The target is the nucleoside diphosphate kinase regulator from Microvirga.

Target sequence: MRENHDLPTISSTDYARLAGIATSGMRYRRIPSTARLLSGELRRARVVHASELPDDVVSMHSTVEFTDGITDRVRRATLVYPGEEDGGSGRISVLSPLGAALIGMAVGQSMRWHSATHGWRTLRVIRVVSEKERREPS

Starting nanobody, numbered sequentially: QVQLAESGGGLVQPGGSLRLSCSASGGFLGFAYVGWYRQAPGKQRELVASILLLIVEKTNYADSVKGRFTISRDNVEKRVYLEMNNLKPEDTAVYYCNAITADGSYWGQGTQVTVSS

This is the structural model for those sequences.
Amino acid sequence: MRENHDLPTISSTDYARLAGIATSGMRYRRIPSTARLLSGELRRARVVHASELPDDVVSMHSTVEFTDGITDRVRRATLVYPGEEDGGSGRISVLSPLGAALIGMAVGQSMRWHSATHGWRTLRVIRVVSEKERREPS
Amino acid sequence: QVQLAESGGGLVQPGGSLRLSCSASGGFLGFAYVGWYRQAPGKQRELVASILLLIVEKTNYADSVKGRFTISRDNVEKRVYLEMNNLKPEDTAVYYCNAITADGSYWGQGTQVTVSS
Repeated sequence: MRENHDLPTISSTDYARLAGIATSGMRYRRIPSTARLLSGELRRARVVHASELPDDVVSMHSTVEFTDGITDRVRRATLVYPGEEDGGSGRISVLSPLGAALIGMAVGQSMRWHSATHGWRTLRVIRVVSEKERREPS
Repeated sequence: QVQLAESGGGLVQPGGSLRLSCSASGGFLGFAYVGWYRQAPGKQRELVASILLLIVEKTNYADSVKGRFTISRDNVEKRVYLEMNNLKPEDTAVYYCNAITADGSYWGQGTQVTVSS
């Protein structure tokens, strides 16, 4: 039986592109284990039209404030597609353990994620700013 | 570019059934999502049913149609269907197929469904 609580919510357009990345990552040797993680999240996801995606849900190119469960510090990063990373800009690939866990989370949600160096930890989303909101006058 | 065509709409009495079909000009190879949406006059377009294809085959339905409508795919005929049973006047709308690849989102022109005595 599928649990409705804590399911990622993903737009249909993000889902389609992410599904392509996950299937390519499993076949080509970029990062096969993280491609499996992303595929697992996509299997669980509630998929909605982009216009129905809540503003407080992490989507592609969202800037997210979160805690990763390793320290007490709030981290800030932008969730990006593979190849859009910039080591100095705080960009997290969706094809990483943390990025695959972040996609589709809502503000206030927590979930378990596996850090390679620290084992299982609890990720918590504090704030989400979409790409559109970052470009609007504030 | 992908072109979608819906068919199977029409006039039907309450309690009746219709089967909508969505076809894509190059087939559905590489599609991750197909959704059926509807829009009644003066209302916002709403999701009716969707099917995920690429990672896992998984269906989803609006509460208003659960138990009455079924979305499915036919890999041989390269079509996605919406089986609509026990139709009600509230189901009257233009029904649209939306299909999505990694590269784009595509919509059909719509097919009218009218449920009337």

All structures and binding effects here are model predictions rather than measurements, so experiments might show something different.

## Candidate 1: Ile100Leu

What does Ile100Leu do in the nanobody's CDR3 loop?

Prediction: It binds more tightly than the starting design. Isoleucine rests against Ser12 and Ala16 on a target helix, while leucine meets Ser12 and Thr13. Moving the side chain's branch outward may improve the fit. This candidate becomes the template, the best design so far, on which new substitutions are made.

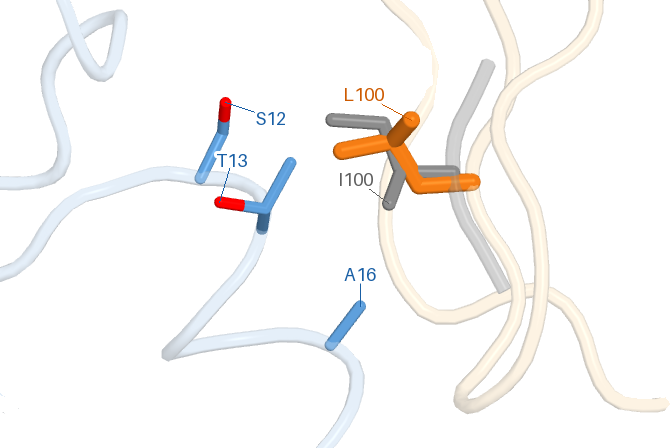
Ile100Leu, with the old side chain in gray, the new one in orange, and target Ser12, Thr13 and Ala16 in blue. Each close-up shows one of several predicted models, with close polar atoms joined by dashes; the text counts only contacts that most of the models share.

## Candidate 2: Ala32Thr/Lys58Tyr/Leu100Asn

How does Ala32Thr/Lys58Tyr/Leu100Asn, spanning all three CDRs, fare?

Prediction: It binds far more weakly than the template and cannot be placed reliably on the target. In the template, Ala32 lies against target Tyr15 and Ala16, Lys58 hydrogen-bonds to the backbone of target Ala45, and Leu100 meets target Ser12 and Thr13. Disturbing any of these could contribute.

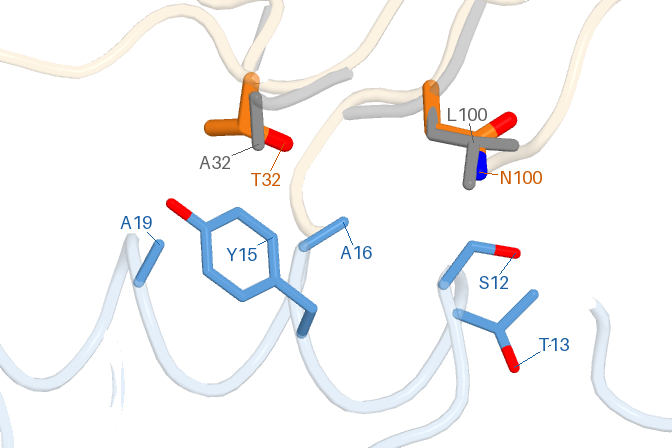
Ala32Thr and Leu100Asn overlaid on the template's pose, near target Ser12, Thr13, Tyr15 and Ala16.

## Candidate 3: Leu100Phe

What happens when Leu100Phe puts an aromatic ring in CDR3?

Prediction: The nanobody binds more weakly, so leucine stays. Phenylalanine keeps the contacts with target Ser12 and Thr13 and adds Ala16. Touching more of the helix need not mean fitting it better, and a rigid ring may suit this surface less than an aliphatic chain does.

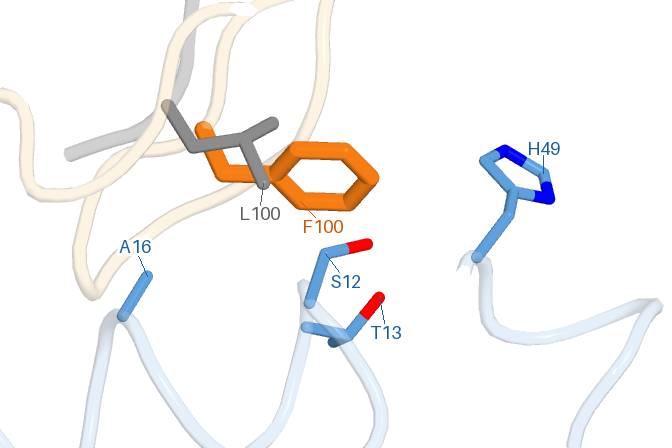
Leu100Phe with target Ser12, Thr13, Ala16 and His49.

## Candidate 4: Ala102Thr

Does Ala102Thr, further along CDR3, make a difference?

Prediction: This candidate binds more weakly and is set aside. Alanine only grazes target Ala16 and Arg17, and threonine brushes those and Gly20. Its branched, polar side chain may be awkward to accommodate while gaining no firm contact in return.

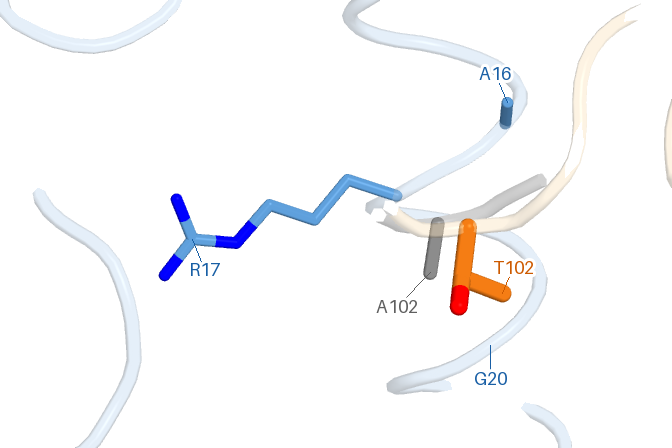
Ala102Thr beside target Ala16, Arg17 and Gly20.

## Candidate 5: Lys58Leu

What is the effect of removing a CDR2 charge with Lys58Leu?

Prediction: The result binds much more weakly, with no dependable binding geometry. Lysine donates a hydrogen bond to the backbone of Ala45, in a target loop. Leucine's hydrocarbon side chain cannot do this, which probably explains the loss.

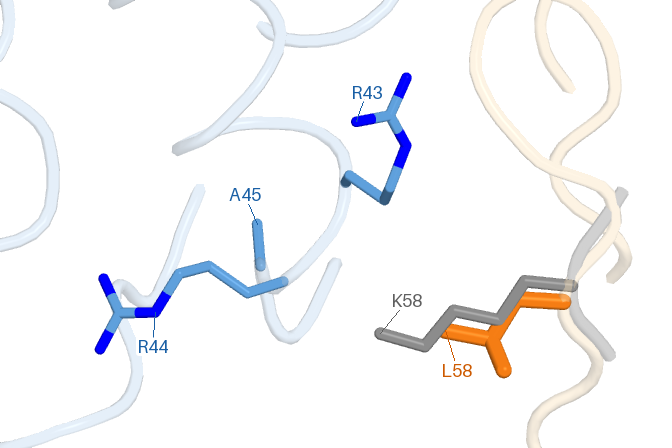
Lys58Leu near target Arg43, Arg44 and Ala45.

## Candidate 6: Leu52Asn/Leu54Ile/Ile55Val

How does CDR2 respond to Leu52Asn/Leu54Ile/Ile55Val?

Prediction: The nanobody binds far more weakly, and its position becomes uncertain. The template's residues cover a largely hydrophobic patch: Leu52 on target Tyr15 and Val47, Leu54 on target Ala19, and Ile55 on target Ala19, Leu42 and Arg43. Adding polarity and reshaping this cluster may spoil the fit, though the individual effects cannot be separated.

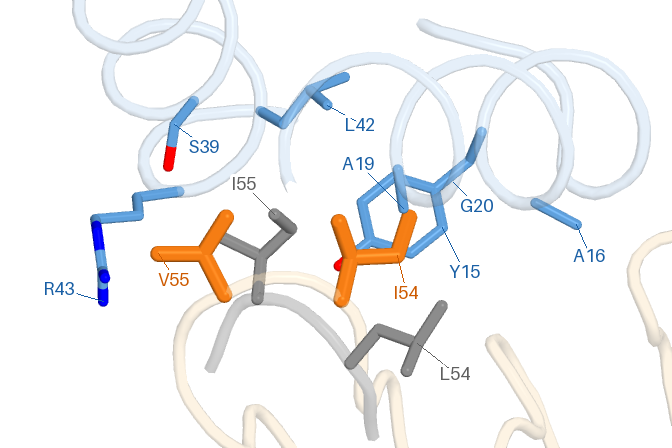
Ile55Val and Leu54Ile overlaid on the template's pose, near target Tyr15, Ala19, Leu42 and Arg43.

## Candidate 7: Lys58Tyr

What does Lys58Tyr do in CDR2 on its own?

Prediction: It makes the nanobody bind much more weakly, leaving no trustworthy model of the complex. Tyrosine can donate a hydrogen bond, but its stiff ring may not reach the backbone of target Ala45 as flexible lysine does. This substitution alone could account for candidate 2, although that does not clear the other two.

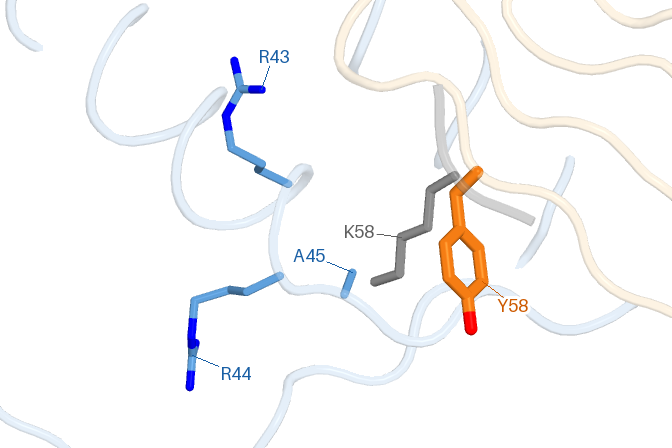
Lys58Tyr beside target Arg43, Arg44 and Ala45.

## Candidate 8: Ala32Glu/Leu54Trp/Thr101Gly

Where does Ala32Glu/Leu54Trp/Thr101Gly, one substitution in each CDR, lead?

Prediction: The combination binds far more weakly and finds no clear placement. In the template, Ala32 sits against target Tyr15 and Ala16, Leu54 covers target Ala19, and Thr101 skims target Ala16. A buried charge, an oversized ring and a looser loop are all possible causes.

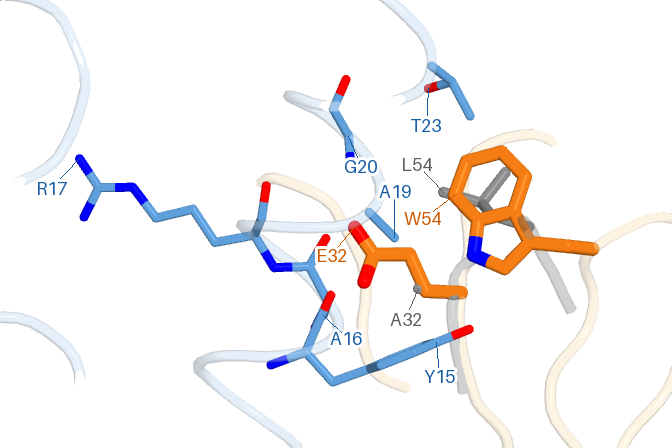
Leu54Trp and Ala32Glu overlaid on the template's pose, near target Tyr15, Ala16 and Ala19.

## Candidate 9: Ile55Thr

What if Ile55Thr introduces a hydroxyl group into CDR2?

Prediction: This version binds much more weakly, and how it would dock is unclear. Isoleucine nestles against target Ala19, Leu42 and Arg43 and makes a backbone hydrogen bond to Arg43. Threonine is similarly branched but shorter and polar, so it probably supplies too little hydrophobic surface.

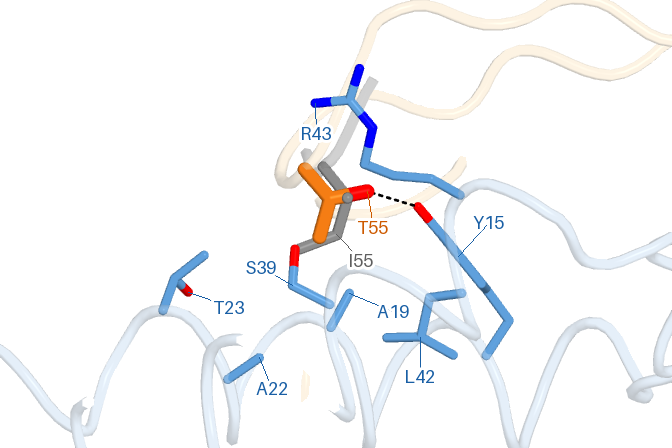
Ile55Thr among target Ala19, Leu42 and Arg43.

## Candidate 10: Ala102Leu

How does a larger hydrophobic residue in CDR3, Ala102Leu, fare?

Prediction: The nanobody binds far more weakly, without a reliable orientation on the target. Alanine's light contacts with target Ala16 and Arg17 do not explain so large an effect. Like threonine, leucine branches fairly near the backbone, which may be hard to fit here.

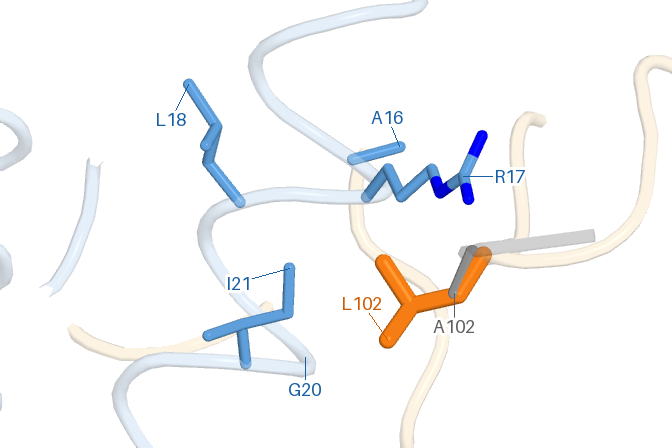
Ala102Leu overlaid on the template's pose, near target Ala16, Arg17 and Gly20.

## Candidate 11: Leu54Met

What comes of Leu54Met, an unbranched replacement in CDR2?

Prediction: This candidate binds more tightly. Methionine keeps leucine's contact with target Ala19, and a backbone hydrogen bond to target Tyr15 appears. The flexible, still hydrophobic side chain may let the loop settle against the helix. The template now carries Leu54Met/Ile100Leu.

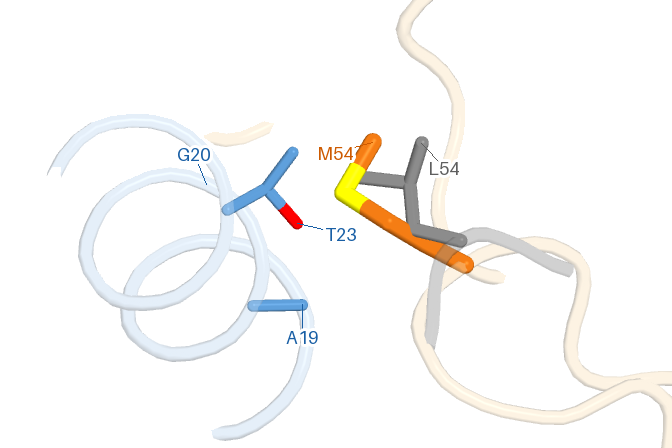
Leu54Met beside target Ala19, Gly20 and Thr23.

## Candidate 12: Leu29Ser

What does Leu29Ser do in CDR1?

Prediction: The nanobody binds about as tightly as before. Neither leucine nor serine makes lasting contact with the target, which probably explains why such different side chains are interchangeable. The template keeps leucine.

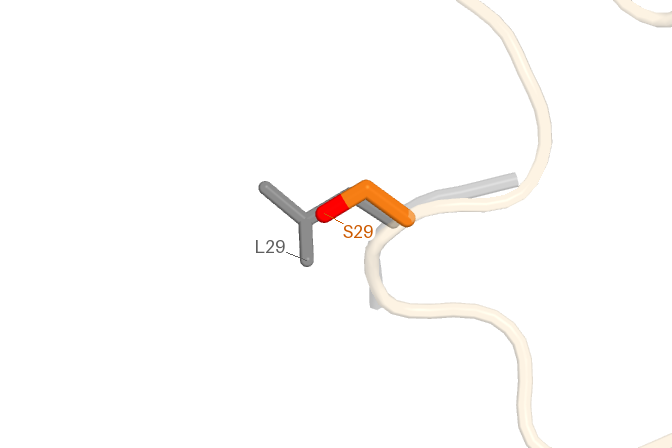
Leu29Ser, with no target residue close enough to be drawn.

## Candidate 13: Leu52Asn/Leu100Phe/Thr101Asn

What follows from changing CDR2 and CDR3 with Leu52Asn/Leu100Phe/Thr101Asn?

Prediction: It binds much more weakly, and no convincing complex emerges. The template's Leu52 covers target Tyr15 and Val47, its Leu100 now meets target Ser12, Thr13 and Ala16, and its Thr101 grazes that same alanine. Leu100Phe is already unfavorable alone. Leu52Asn, shared with candidate 6, may remove useful hydrophobic contact, but its effect is not isolated.

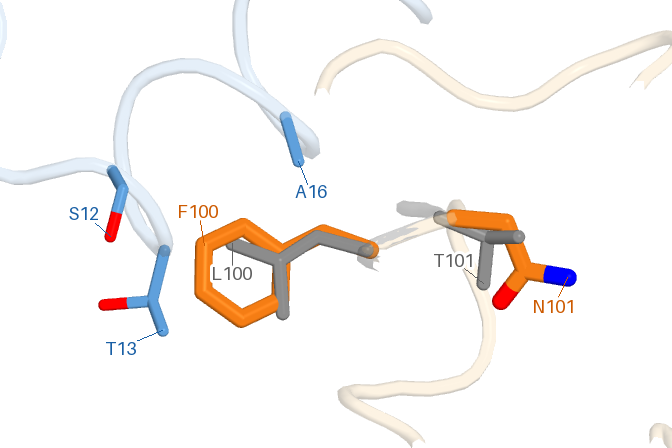
Leu100Phe and Thr101Asn overlaid on the template's pose, near target Ser12, Thr13 and Ala16.

## Candidate 14: Leu52Ile/Ile55Tyr/Val56Pro

How does Leu52Ile/Ile55Tyr/Val56Pro, all within CDR2, affect binding?

Prediction: The nanobody binds far more weakly, with its placement unresolved. In the template, Leu52 contacts target Tyr15 and Val47, Ile55 fits against target Ala19, Leu42 and Arg43, and Val56 also leans on that arginine. Tyrosine could crowd the patch, proline could bend the loop, or isoleucine could fit less well than leucine.

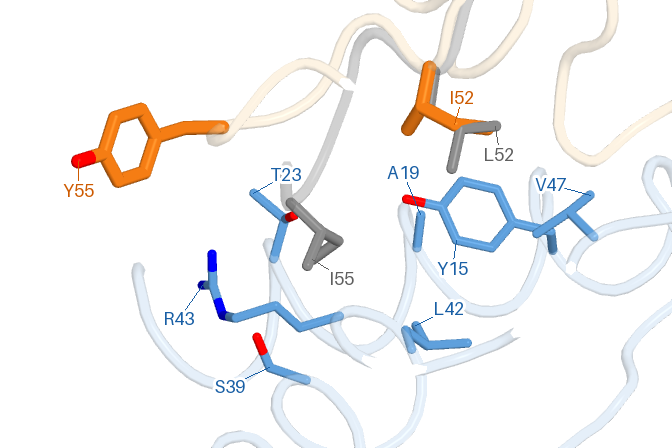
Ile55Tyr and Leu52Ile overlaid on the template's pose, near target Tyr15, Ala19, Leu42, Arg43 and Val47.

## Candidate 15: Val56Phe

What happens when Val56Phe enlarges a CDR2 side chain?

Prediction: This candidate binds much more weakly. Valine contacts target Arg43, and phenylalanine reaches Tyr15 and Leu42 as well. Meanwhile, the nanobody's Met54 loses its backbone hydrogen bond to target Tyr15, and its Ile55 loses both the contact with target Leu42 and the backbone hydrogen bond to Arg43. The ring seems to gain its contacts by displacing its neighbors.

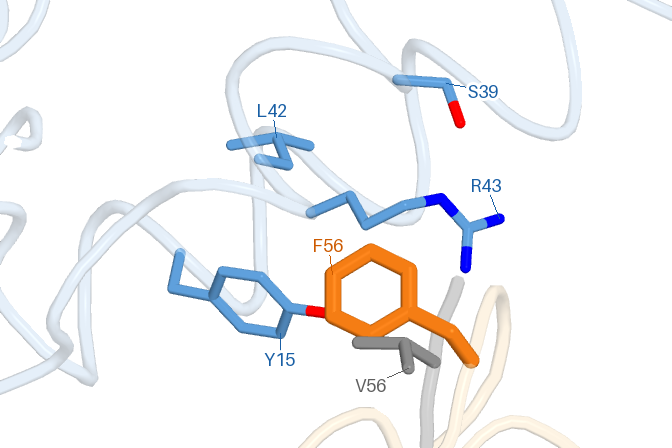
Val56Phe with target Tyr15, Ser39, Leu42 and Arg43.

## Candidate 16: Met54Glu

What does a negative charge in CDR2, from Met54Glu, do?

Prediction: The nanobody binds far more weakly and shifts on the target. Methionine's contact with target Ala19 and its backbone hydrogen bond to Tyr15 give way to a glancing touch on target Thr23. Glutamate is costly to pull out of water, and the nonpolar surface at Ala19 probably offers little compensation.

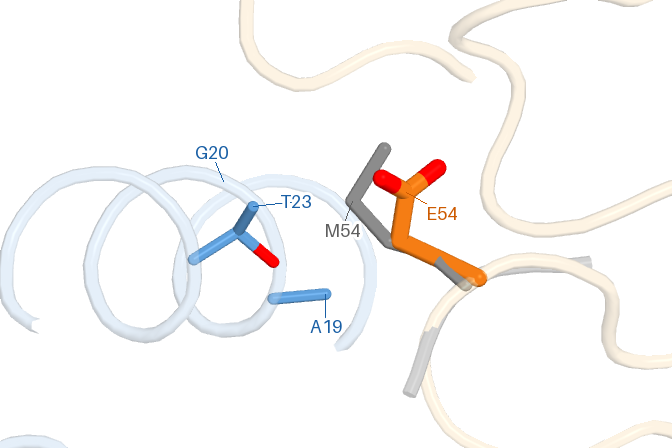
Met54Glu near target Ala19, Gly20 and Thr23.

## Candidate 17: Val56Thr/Leu100Val/Ala102Arg

How does Val56Thr/Leu100Val/Ala102Arg, across CDR2 and CDR3, fare?

Prediction: It binds more tightly, and all three substitutions join the template. Thr56 keeps valine's contact with target Arg43. Val100 holds target Ser12 and Thr13 but gives up Ala16, while Arg102 lies against target Arg17, as alanine does in the preceding template. Elsewhere, the nanobody's Tyr33 gains contact with target Val47, and its Lys58 gains a hydrogen bond to the backbone of target Arg43.

Because the new contacts arise at unchanged residues, the interface may be settling a little differently. No single substitution can take the credit.

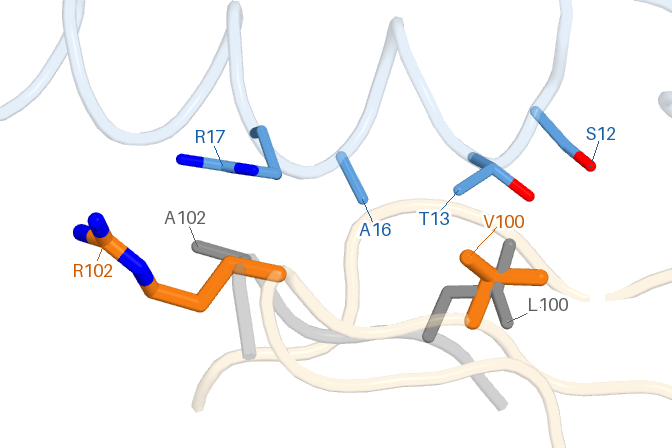
Leu100Val and Ala102Arg with target Ser12, Thr13, Ala16 and Arg17.

## The resulting nanobody

Candidate 17 is the best overall. It carries Leu54Met/Val56Thr/Ile100Val/Ala102Arg relative to the starting nanobody and is predicted to bind far more tightly than that design.

Final sequence: QVQLAESGGGLVQPGGSLRLSCSASGGFLGFAYVGWYRQAPGKQRELVASILLMITEKTNYADSVKGRFTISRDNVEKRVYLEMNNLKPEDTAVYYCNAVTRDGSYWGQGTQVTVSS

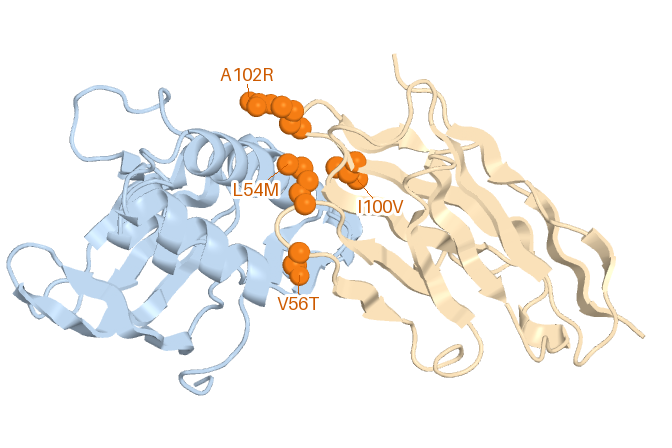
The whole final complex, with the target in pale blue, the nanobody in pale orange and the side chains that differ from the start as orange spheres.

## What this target wants

The predictions favor a hydrophobic CDR2 core, with Leu52 against target Tyr15 and Val47, Met54 against target Ala19, and Ile55 against target Ala19, Leu42 and Arg43. Beside it they favor Lys58, which hydrogen-bonds to the target backbone at Arg43, Arg44 and Ala45 in the final model. The nanobody's Ala32, Tyr33 and framework Tyr37 add contacts with the target's Ser12 to Ala16 stretch, Val47 and His49, though none is tested alone.

Modest side chains are favored at nanobody position 56 (valine or threonine) and position 100 (leucine or valine). Position 102 accepts alanine or, in the final combination, arginine, so shape or polarity may matter there more than size.

The predictions argue against aromatic rings at nanobody positions 56 and 100, glutamate at 54, a small polar residue at 55, threonine or leucine at 102, and giving up Lys58.